Designing a minibinder against a CheW-like domain

Our target is a CheW-like domain-containing protein from Hyphomicrobiales, possibly just one domain of it.

Target sequence: MTGTPIQTAQGVEPQEFIAFHVGEQTYCIDIITVREIRGWTPATPLPHAPSFVRGVINLRGSVLPVVDLAARLGLPIKEPTARHAVIVVQSNGQIVGLLVEAVSNIMTIAPDAIQPTPEVASELSKSFIQGIVAADQQVISVLIVRNLLPESLQLAA

The starting minibinder, 92 residues long: RYRYYFTVYVYDGDGNQFEYTLNDDDDDDDFFFTPSAIDDIFDGLSDPVVFFFVFDDDDDDDDGDDGYRNLRKKYRRILRYFILAFIRRRQQ

Backbone model:
């Protein structure tokens, strides 16, 4: 297999995004990065992990870190409930769980519908956001999955 | 001889595993993973967990390989159906 996954024709077609809530904000990611979605179960704390890593979970014999997306984005952190979900994503050869408050919908977004992030709230959030989409009287932030992942994280597996 | 494929694993709360492999040459896999069939999977299982493996290479160039594009489209479509089924169950 010799191909690069990134092609210009791929960037033109509308793509599906999974939308979810963190606090009062709605975010989305391209479903092509999604490998699994499941309900929240407590993570085993990981010593010396970044503060936005809640811990690790055992997924059928594989250990993967869980990123608390509220913490990653610099938003208020809440204790997870049974309504929280973990979206398992793969990017840059890493598999990571993203803890979100609620998964709400799938939406189709054309690449040219993604607008630049406005003069925005925080520098931290800006590094994770590809752009915004206006839908149904709300603003949805499109996340850059590869930027959400913990850097050089050592797993206890 | 398939260059590209992915596998759908479906688990239930009782530990049963179901495995389906889809490839870039087979247009019949939509027959097996319709939205209604996926809803039936969720309704028939206690606490289903759905995950996908993409046996993907991060090779630099697909060189216009339509099989890879077709597989990505299949992956997105099937994954969308599973995600929608998951969302519907949690909203009830």
């Amino acid at each position: 297999m010799t191909g690069t996954p990134i092609q210009t024709a791929q960037g033109v077609e509308p793509q599906e995004f999974i939308a979810f809530h963190v606090g009062e904000q709605t975010y989305c990611i391209d479903i092509i990065t999604v490998r699994e979605i499941r309900g929240w179960t407590p993570a085993t704390p990981l010593p010396h992990a970044p503060s936005f890593v809640r811990g690790v979970i055992n997924l059928r014999g594989s250990v993967l870190p869980v990123v608390d997306l509220a913490a990653r984005l610099g938003l208020p952190i809440k204790e997870p409930t049974a309504r929280h979900a973990v979206i398992v994503v793969q990017s840059n050869g890493q598999i990571v769980g993203l803890l979100v408050e609620a998964v709400s919908n799938i939406m189709t977004i054309a690449p040219d519908a993604i607008q630049p992030t406005p003069e925005v709230a925080s520098e931290l959030s800006k590094s994770f956001i590809q752009g915004i989409v206006a839908a149904d009287q709300q603003v949805i932030s499109v996340l850059i999955v590869r930027n959400l992942l913990p850097e050089s994280l050592q797993l206890a597996a | 001889r398939y260059r590209y494929y992915f596998t759908v694993y479906v688990y239930d709360g009782d530990g049963n595993q179901f495995e389906y492999t889809l490839n870039d040459d087979d247009d019949d896999d939509d027959f097996f993973f319709t939205p209604s069939a996926i809803d039936d999977i969720f309704d028939g299982l206690s606490d289903p967990v759905v995950f996908f493996f993409v046996f993907d290479d991060d090779d630099d160039d697909d060189d216009g390989d339509d099989g890879y594009r077709n597989l990505r489209k299949k992956y997105r479509r099937i994954l969308r159906y599973f995600i929608l089924a998951f969302i519907r169950r949690r909203q009830q």

The target's site is built mostly from strands. It offers hydrophobic side chains, including I18, I31, I32, V34, I37, V103 and I106, alongside charged ones such as E16, D30, R35, E36, R38 and R60. The binder meets it chiefly with its second helix and third strand. All structures and binding effects here come from computation, and none has been measured. Each variant adds binder mutations to the best design so far, the incumbent, and is judged against it.

Q: Is the V50->L + F51->Y variant predicted to bind more strongly or more weakly?

A: More weakly. Both mutations lie in the binder's third strand. L50 forms a backbone hydrogen bond with target I37, which valine only grazed, and Y51 keeps the contact with target E36 while reaching R60. However, the binder shifts, and its helix loses contacts from L79 to target V34 and from I83 to target I18. Those losses may outweigh the gains.

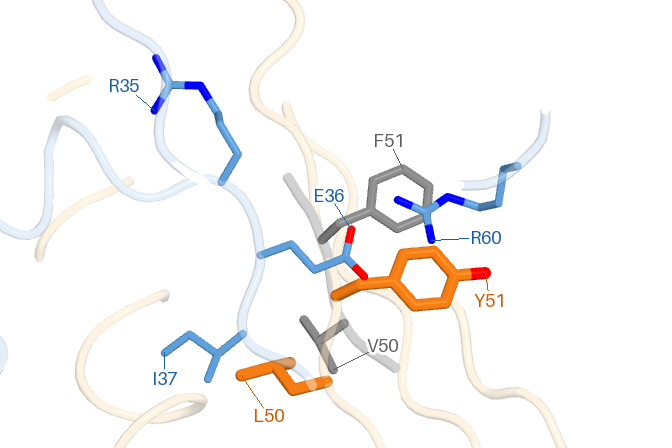
V50->L + F51->Y near target R35, E36, I37 and R60, with old side chains in gray, new ones in orange and target residues in blue. Throughout, dashed lines are the polar contacts of just the one model drawn; the discussion ignores those that don't recur across predictions.

Q: Does F52->D + L79->Y reduce the binder's affinity for the target?

A: Yes, predicted affinity drops sharply. In the incumbent, strand residue F52 makes a backbone hydrogen bond with target R35, and helix residue L79 rests against target I31 and V34. The variant cannot be placed reliably, so we have no new contacts to read. A bulky, polar-tipped tyrosine may suit that hydrophobic patch poorly, but the aspartate could also be responsible.

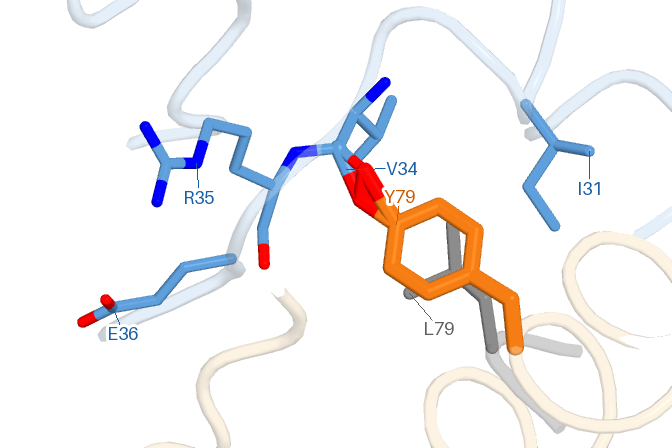
L79->Y with target I31, V34, R35 and E36.

Q: Does Y11->R + R90->Q cost us anything in binding?

A: Yes, a great deal of predicted binding is lost. Binder Y11, in the first strand, lies against target R60, while R90, at the end of the second helix, hydrogen bonds to the backbone of target A82, R83 and H84. Again the variant has no trustworthy bound structure. Arginine at 11 might repel target R60, and the shorter glutamine might fall short of the loop.

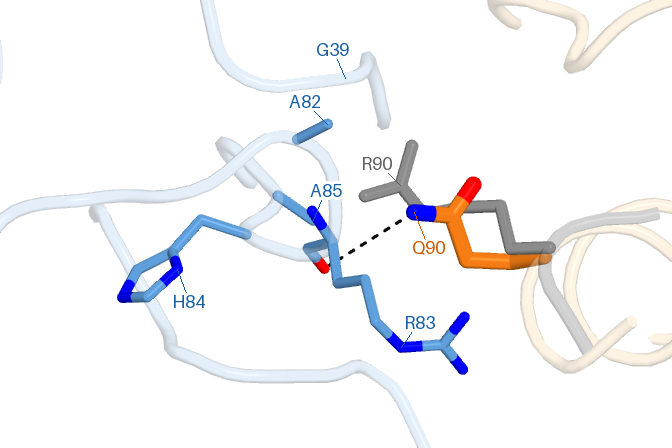
R90->Q with target G39, A82, R83, H84 and A85.

Q: Should we consider F52->T + R80->K a downgrade from the incumbent?

A: No, it is a large predicted upgrade, and it becomes the incumbent. Where binder F52 bonded to the backbone of target R35, T52 hydrogen bonds to target E36 and R60. On the helix, K80 touches target I106 just as arginine did. Binder I83 also gains target I37, while F51 leaves target E36. A small hydroxyl side chain plausibly suits this charged edge, though we cannot separate the two mutations.

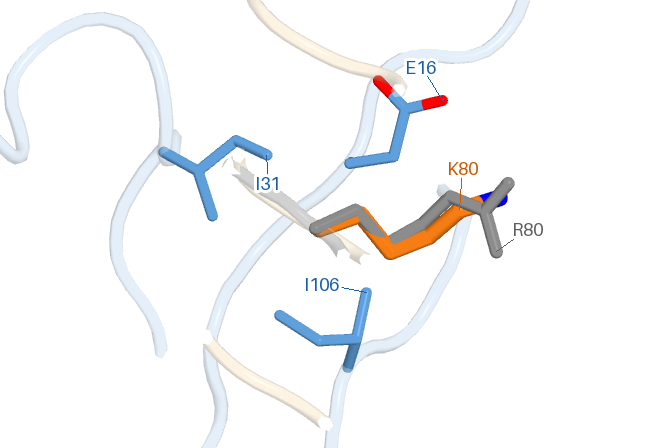
R80->K with target E16, I31 and I106.

Q: Which label fits F51->H + R90->N: beneficial, detrimental or neutral?

A: Detrimental, and strongly so in the prediction. Binder F51 sits against target I37 in the incumbent, whereas the more polar histidine only brushes that strand. N90 holds no lasting contact, giving up arginine's hydrogen bonds to the backbone of target A82, R83 and H84. Asparagine is probably too short to reach, and either loss could matter.

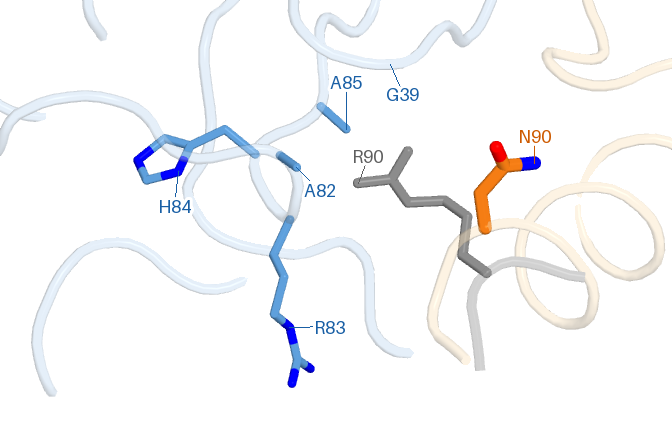
R90->N beside target G39 and A82 through A85.

Q: Pick the word for binding after F53->I + R69->P: stronger or weaker?

A: Weaker, by a wide predicted margin. In the third strand, I53 keeps phenylalanine's backbone hydrogen bond with target R35. In the second helix, R69 only grazed target Q10, and proline has no steady partner. Nearby, binder R72 loses target I32, although K80 gains target E16. These small changes hardly explain the drop. Proline, lacking a backbone NH, may disturb the helix, or the ring at 53 may be missed.

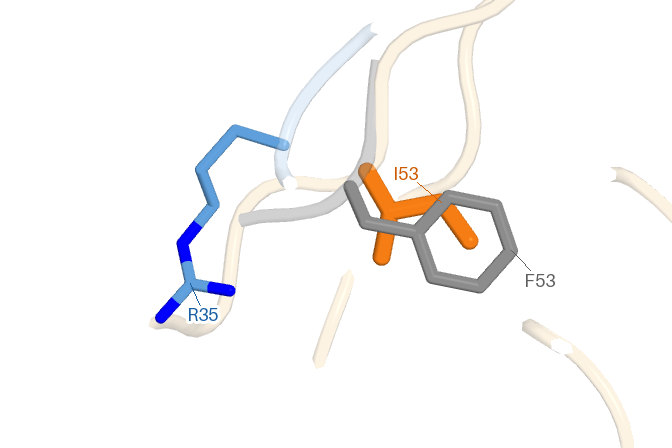
F53->I beside target R35.

Q: Does Y75->L + F86->K lower affinity for the target?

A: Yes, computed affinity falls steeply. Both positions are on the second helix. Y75 leans on target I32 and hydrogen bonds to R35 and the backbone of V34, while F86 covers target I37 and R38. No dependable pose emerges for the variant, so we can only infer a cause: leucine has no hydroxyl for those bonds, and lysine brings a charge to a partly hydrophobic surface.

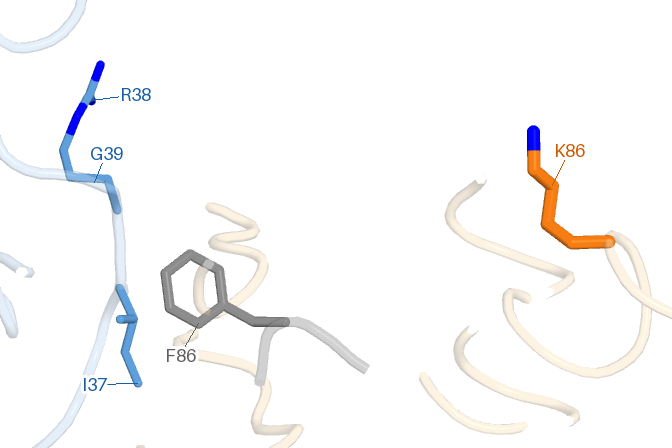
F86->K with target I37, R38 and G39, the variant overlaid on the earlier design's pose.

Q: Do we give up any binding with Y11->E + F86->V?

A: Yes, modelled binding is weaker. We might expect glutamate to pair with target R60, which tyrosine touched, but E11 finds no stable contact. The smaller V86 keeps target I37 and no longer reaches R38, and binder R90 loses its bond to the backbone of target A82. Removing either ring could account for the decline.

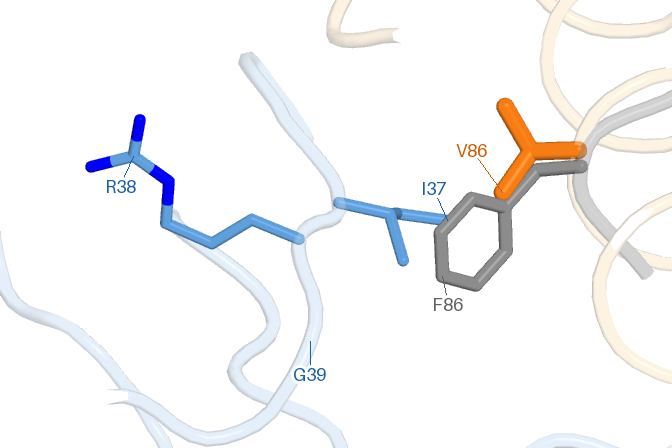
F86->V with target I37, R38 and G39.

Q: Is F53->H + R72->V a step down from the incumbent?

A: Yes, a large predicted step down. H53 loses the backbone hydrogen bond with target R35, and helix residue V72 only skims target I32, where arginine made firm contact. The third strand rearranges its contacts too: binder V50 gains a backbone bond with target I37, but T52 loses its bonds to target E36 and R60. The new arrangement may be a poor trade.

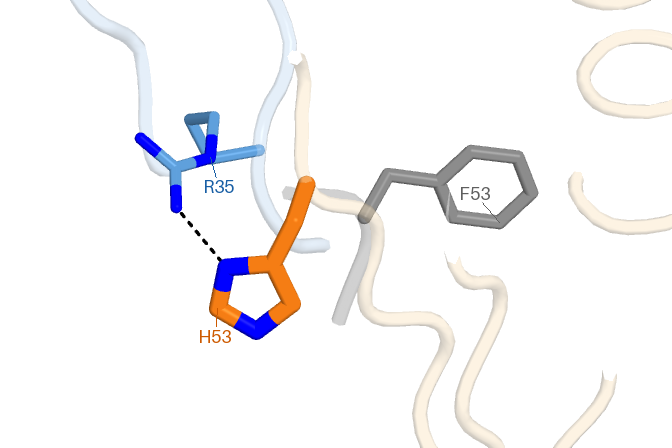
F53->H beside target R35.

Q: Would you call D58->L + F86->K beneficial, detrimental or neutral?

A: Detrimental, as predicted binding falls. Loop residue D58 scarcely met target Q90, and leucine now lies against target R35. K86 keeps target I37 but loses R38. Further along the helix, I87 leaves target N105, and R90 loses its bonds to target A82 and R83. The drop is milder than when F86->K came with Y75->L, which hints that losing Y75 did harm there, though L58 might be compensating here.

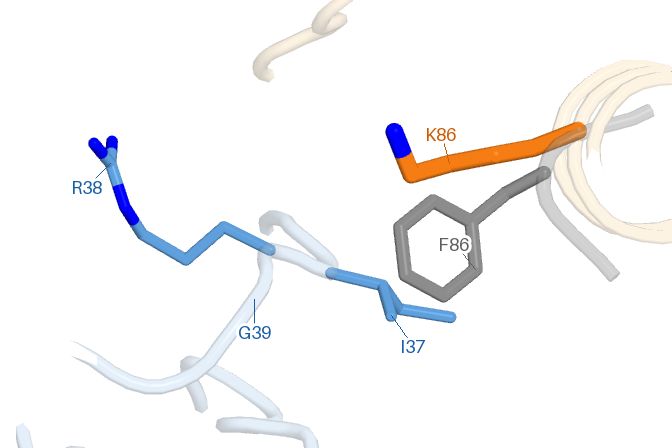
F86->K next to target I37, R38 and G39.

Q: Stronger or weaker: what do we expect of binding with F53->Y + Y75->E?

A: Much weaker, according to the prediction. Y53 retains the backbone bond with target R35 and adds a hydrogen bond to the backbone of target V34. E75, however, gives up everything tyrosine did with target I32, V34 and R35. The binder shifts, gaining strand hydrogen bonds while T52 loses target R60 and R72 loses target I32. Suspicion again falls on the loss of Y75, although it is not tested alone.

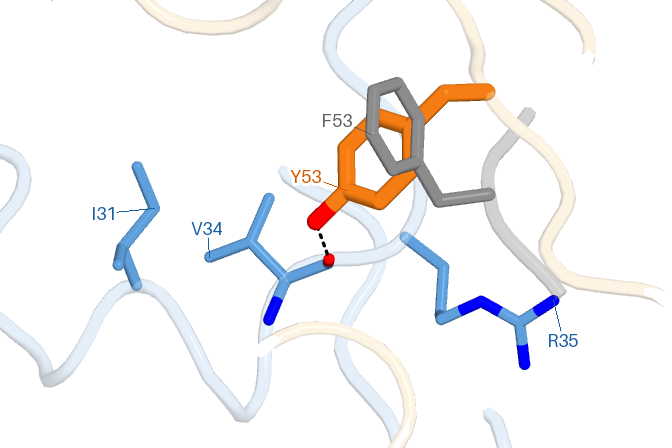
F53->Y with target I31, V34 and R35.

Q: Does L79->M + F86->W reduce the binder's affinity?

A: No, it raises predicted affinity, and this variant becomes the incumbent. M79 keeps leucine's contacts with target I31 and V34 and extends to R35. W86 keeps phenylalanine's contacts with target I37 and R38 and adds V103. A flexible chain and a broader ring plausibly cover the hydrophobic surface better, though neither earns the credit alone. The gain comes despite lost polar bonds from binder T52, R76 and R90 to target R60, E16 and H84, respectively.

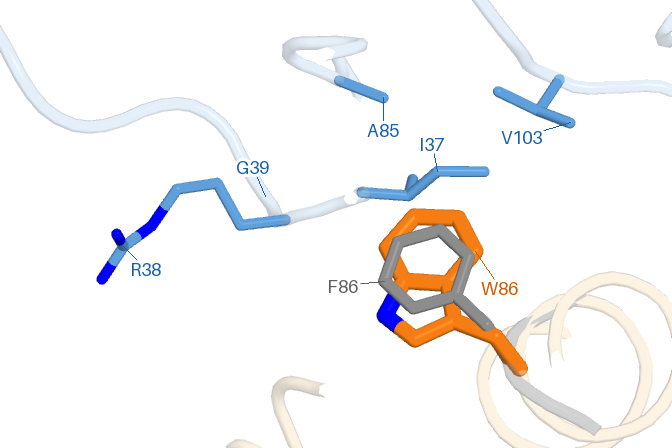
F86->W with target I37, R38, G39, A85 and V103.

Q: Is there a cost in binding to Y11->L + V50->N?

A: Yes, a heavy predicted one. L11 lets go of target R60, and N50 touches target R38 where valine touched E36. The changes spread to the helix: binder Y75 loses its hydrogen bonds to target V34 and R35, and M79 loses target R35. New bonds from F51 to target I37 and from R76 to target E16 apparently cannot compensate. Notice that a residue can lose its bonds without being mutated.

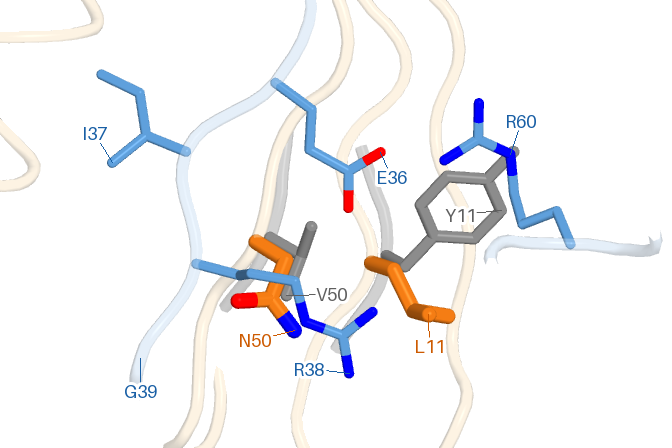
Y11->L + V50->N with target E36, I37, R38, G39 and R60.

Q: Should Q17->I + I83->L count as a downgrade?

A: No, it is essentially a lateral move in predicted binding, and the incumbent stays. Position 17, in the second strand, has no lasting target contact either way. On the helix, L83 nestles among target I18, I31, I37 and I106 just as isoleucine does. This patch seems to accept either of these equally sized hydrophobic side chains.

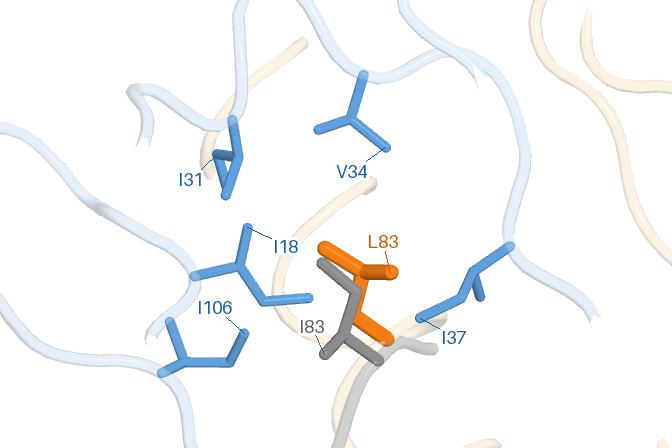
I83->L with target I18, I31, V34, I37 and I106.

Q: How would you label Y11->D + F55->Y: beneficial, detrimental or neutral?

A: Neutral in the prediction, so neither mutation is kept. D11 replaces tyrosine's contact with target R60 by a salt bridge, and loop residue Y55 lies against target R35 as phenylalanine did. Binder R76 also regains its salt bridge with target E16. Such charge pairs may bring little net benefit, since both partners must shed some water to form them.

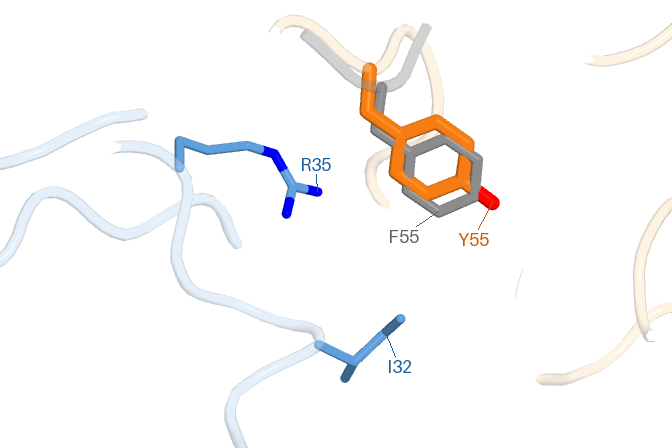
F55->Y with target I32 and R35.

The best design overall carries F52->T + L79->M + R80->K + F86->W. It is predicted to bind far better than the start, and its interface is modelled with confidence.

Final sequence: RYRYYFTVYVYDGDGNQFEYTLNDDDDDDDFFFTPSAIDDIFDGLSDPVVFTFVFDDDDDDDDGDDGYRNLRKKYRRIMKYFILAWIRRRQQ

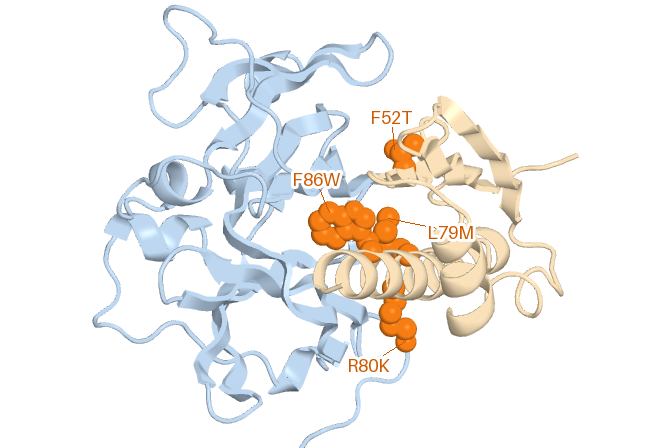
The whole final complex, with the target in pale blue, the binder in pale orange and side chains that differ from the start as orange spheres.

So what does this target want? The predictions favor a helix with a broad hydrophobic face: methionine at 79 against target I31 and V34, isoleucine or leucine at 83 among the target's isoleucines, and tryptophan at 86 over target I37, R38 and V103. Flanking these, they favor tyrosine at 75, bonding to target V34 and R35, and a long arginine at 90, reaching the backbone of target A82 and R83.

Along the binder's third strand, they favor valine at 50, phenylalanine at 51, threonine at 52 bonding to target E36, and phenylalanine at 53 with its backbone paired to target R35. Position 11 fares best in touch with target R60, as tyrosine or aspartate.

Because mutations came in pairs, the warnings are inferences. The predictions disfavor proline within the helix, replacing Y75, shortening R90, valine or lysine at 86, and strand changes that gain a backbone bond at the expense of the helix's contacts.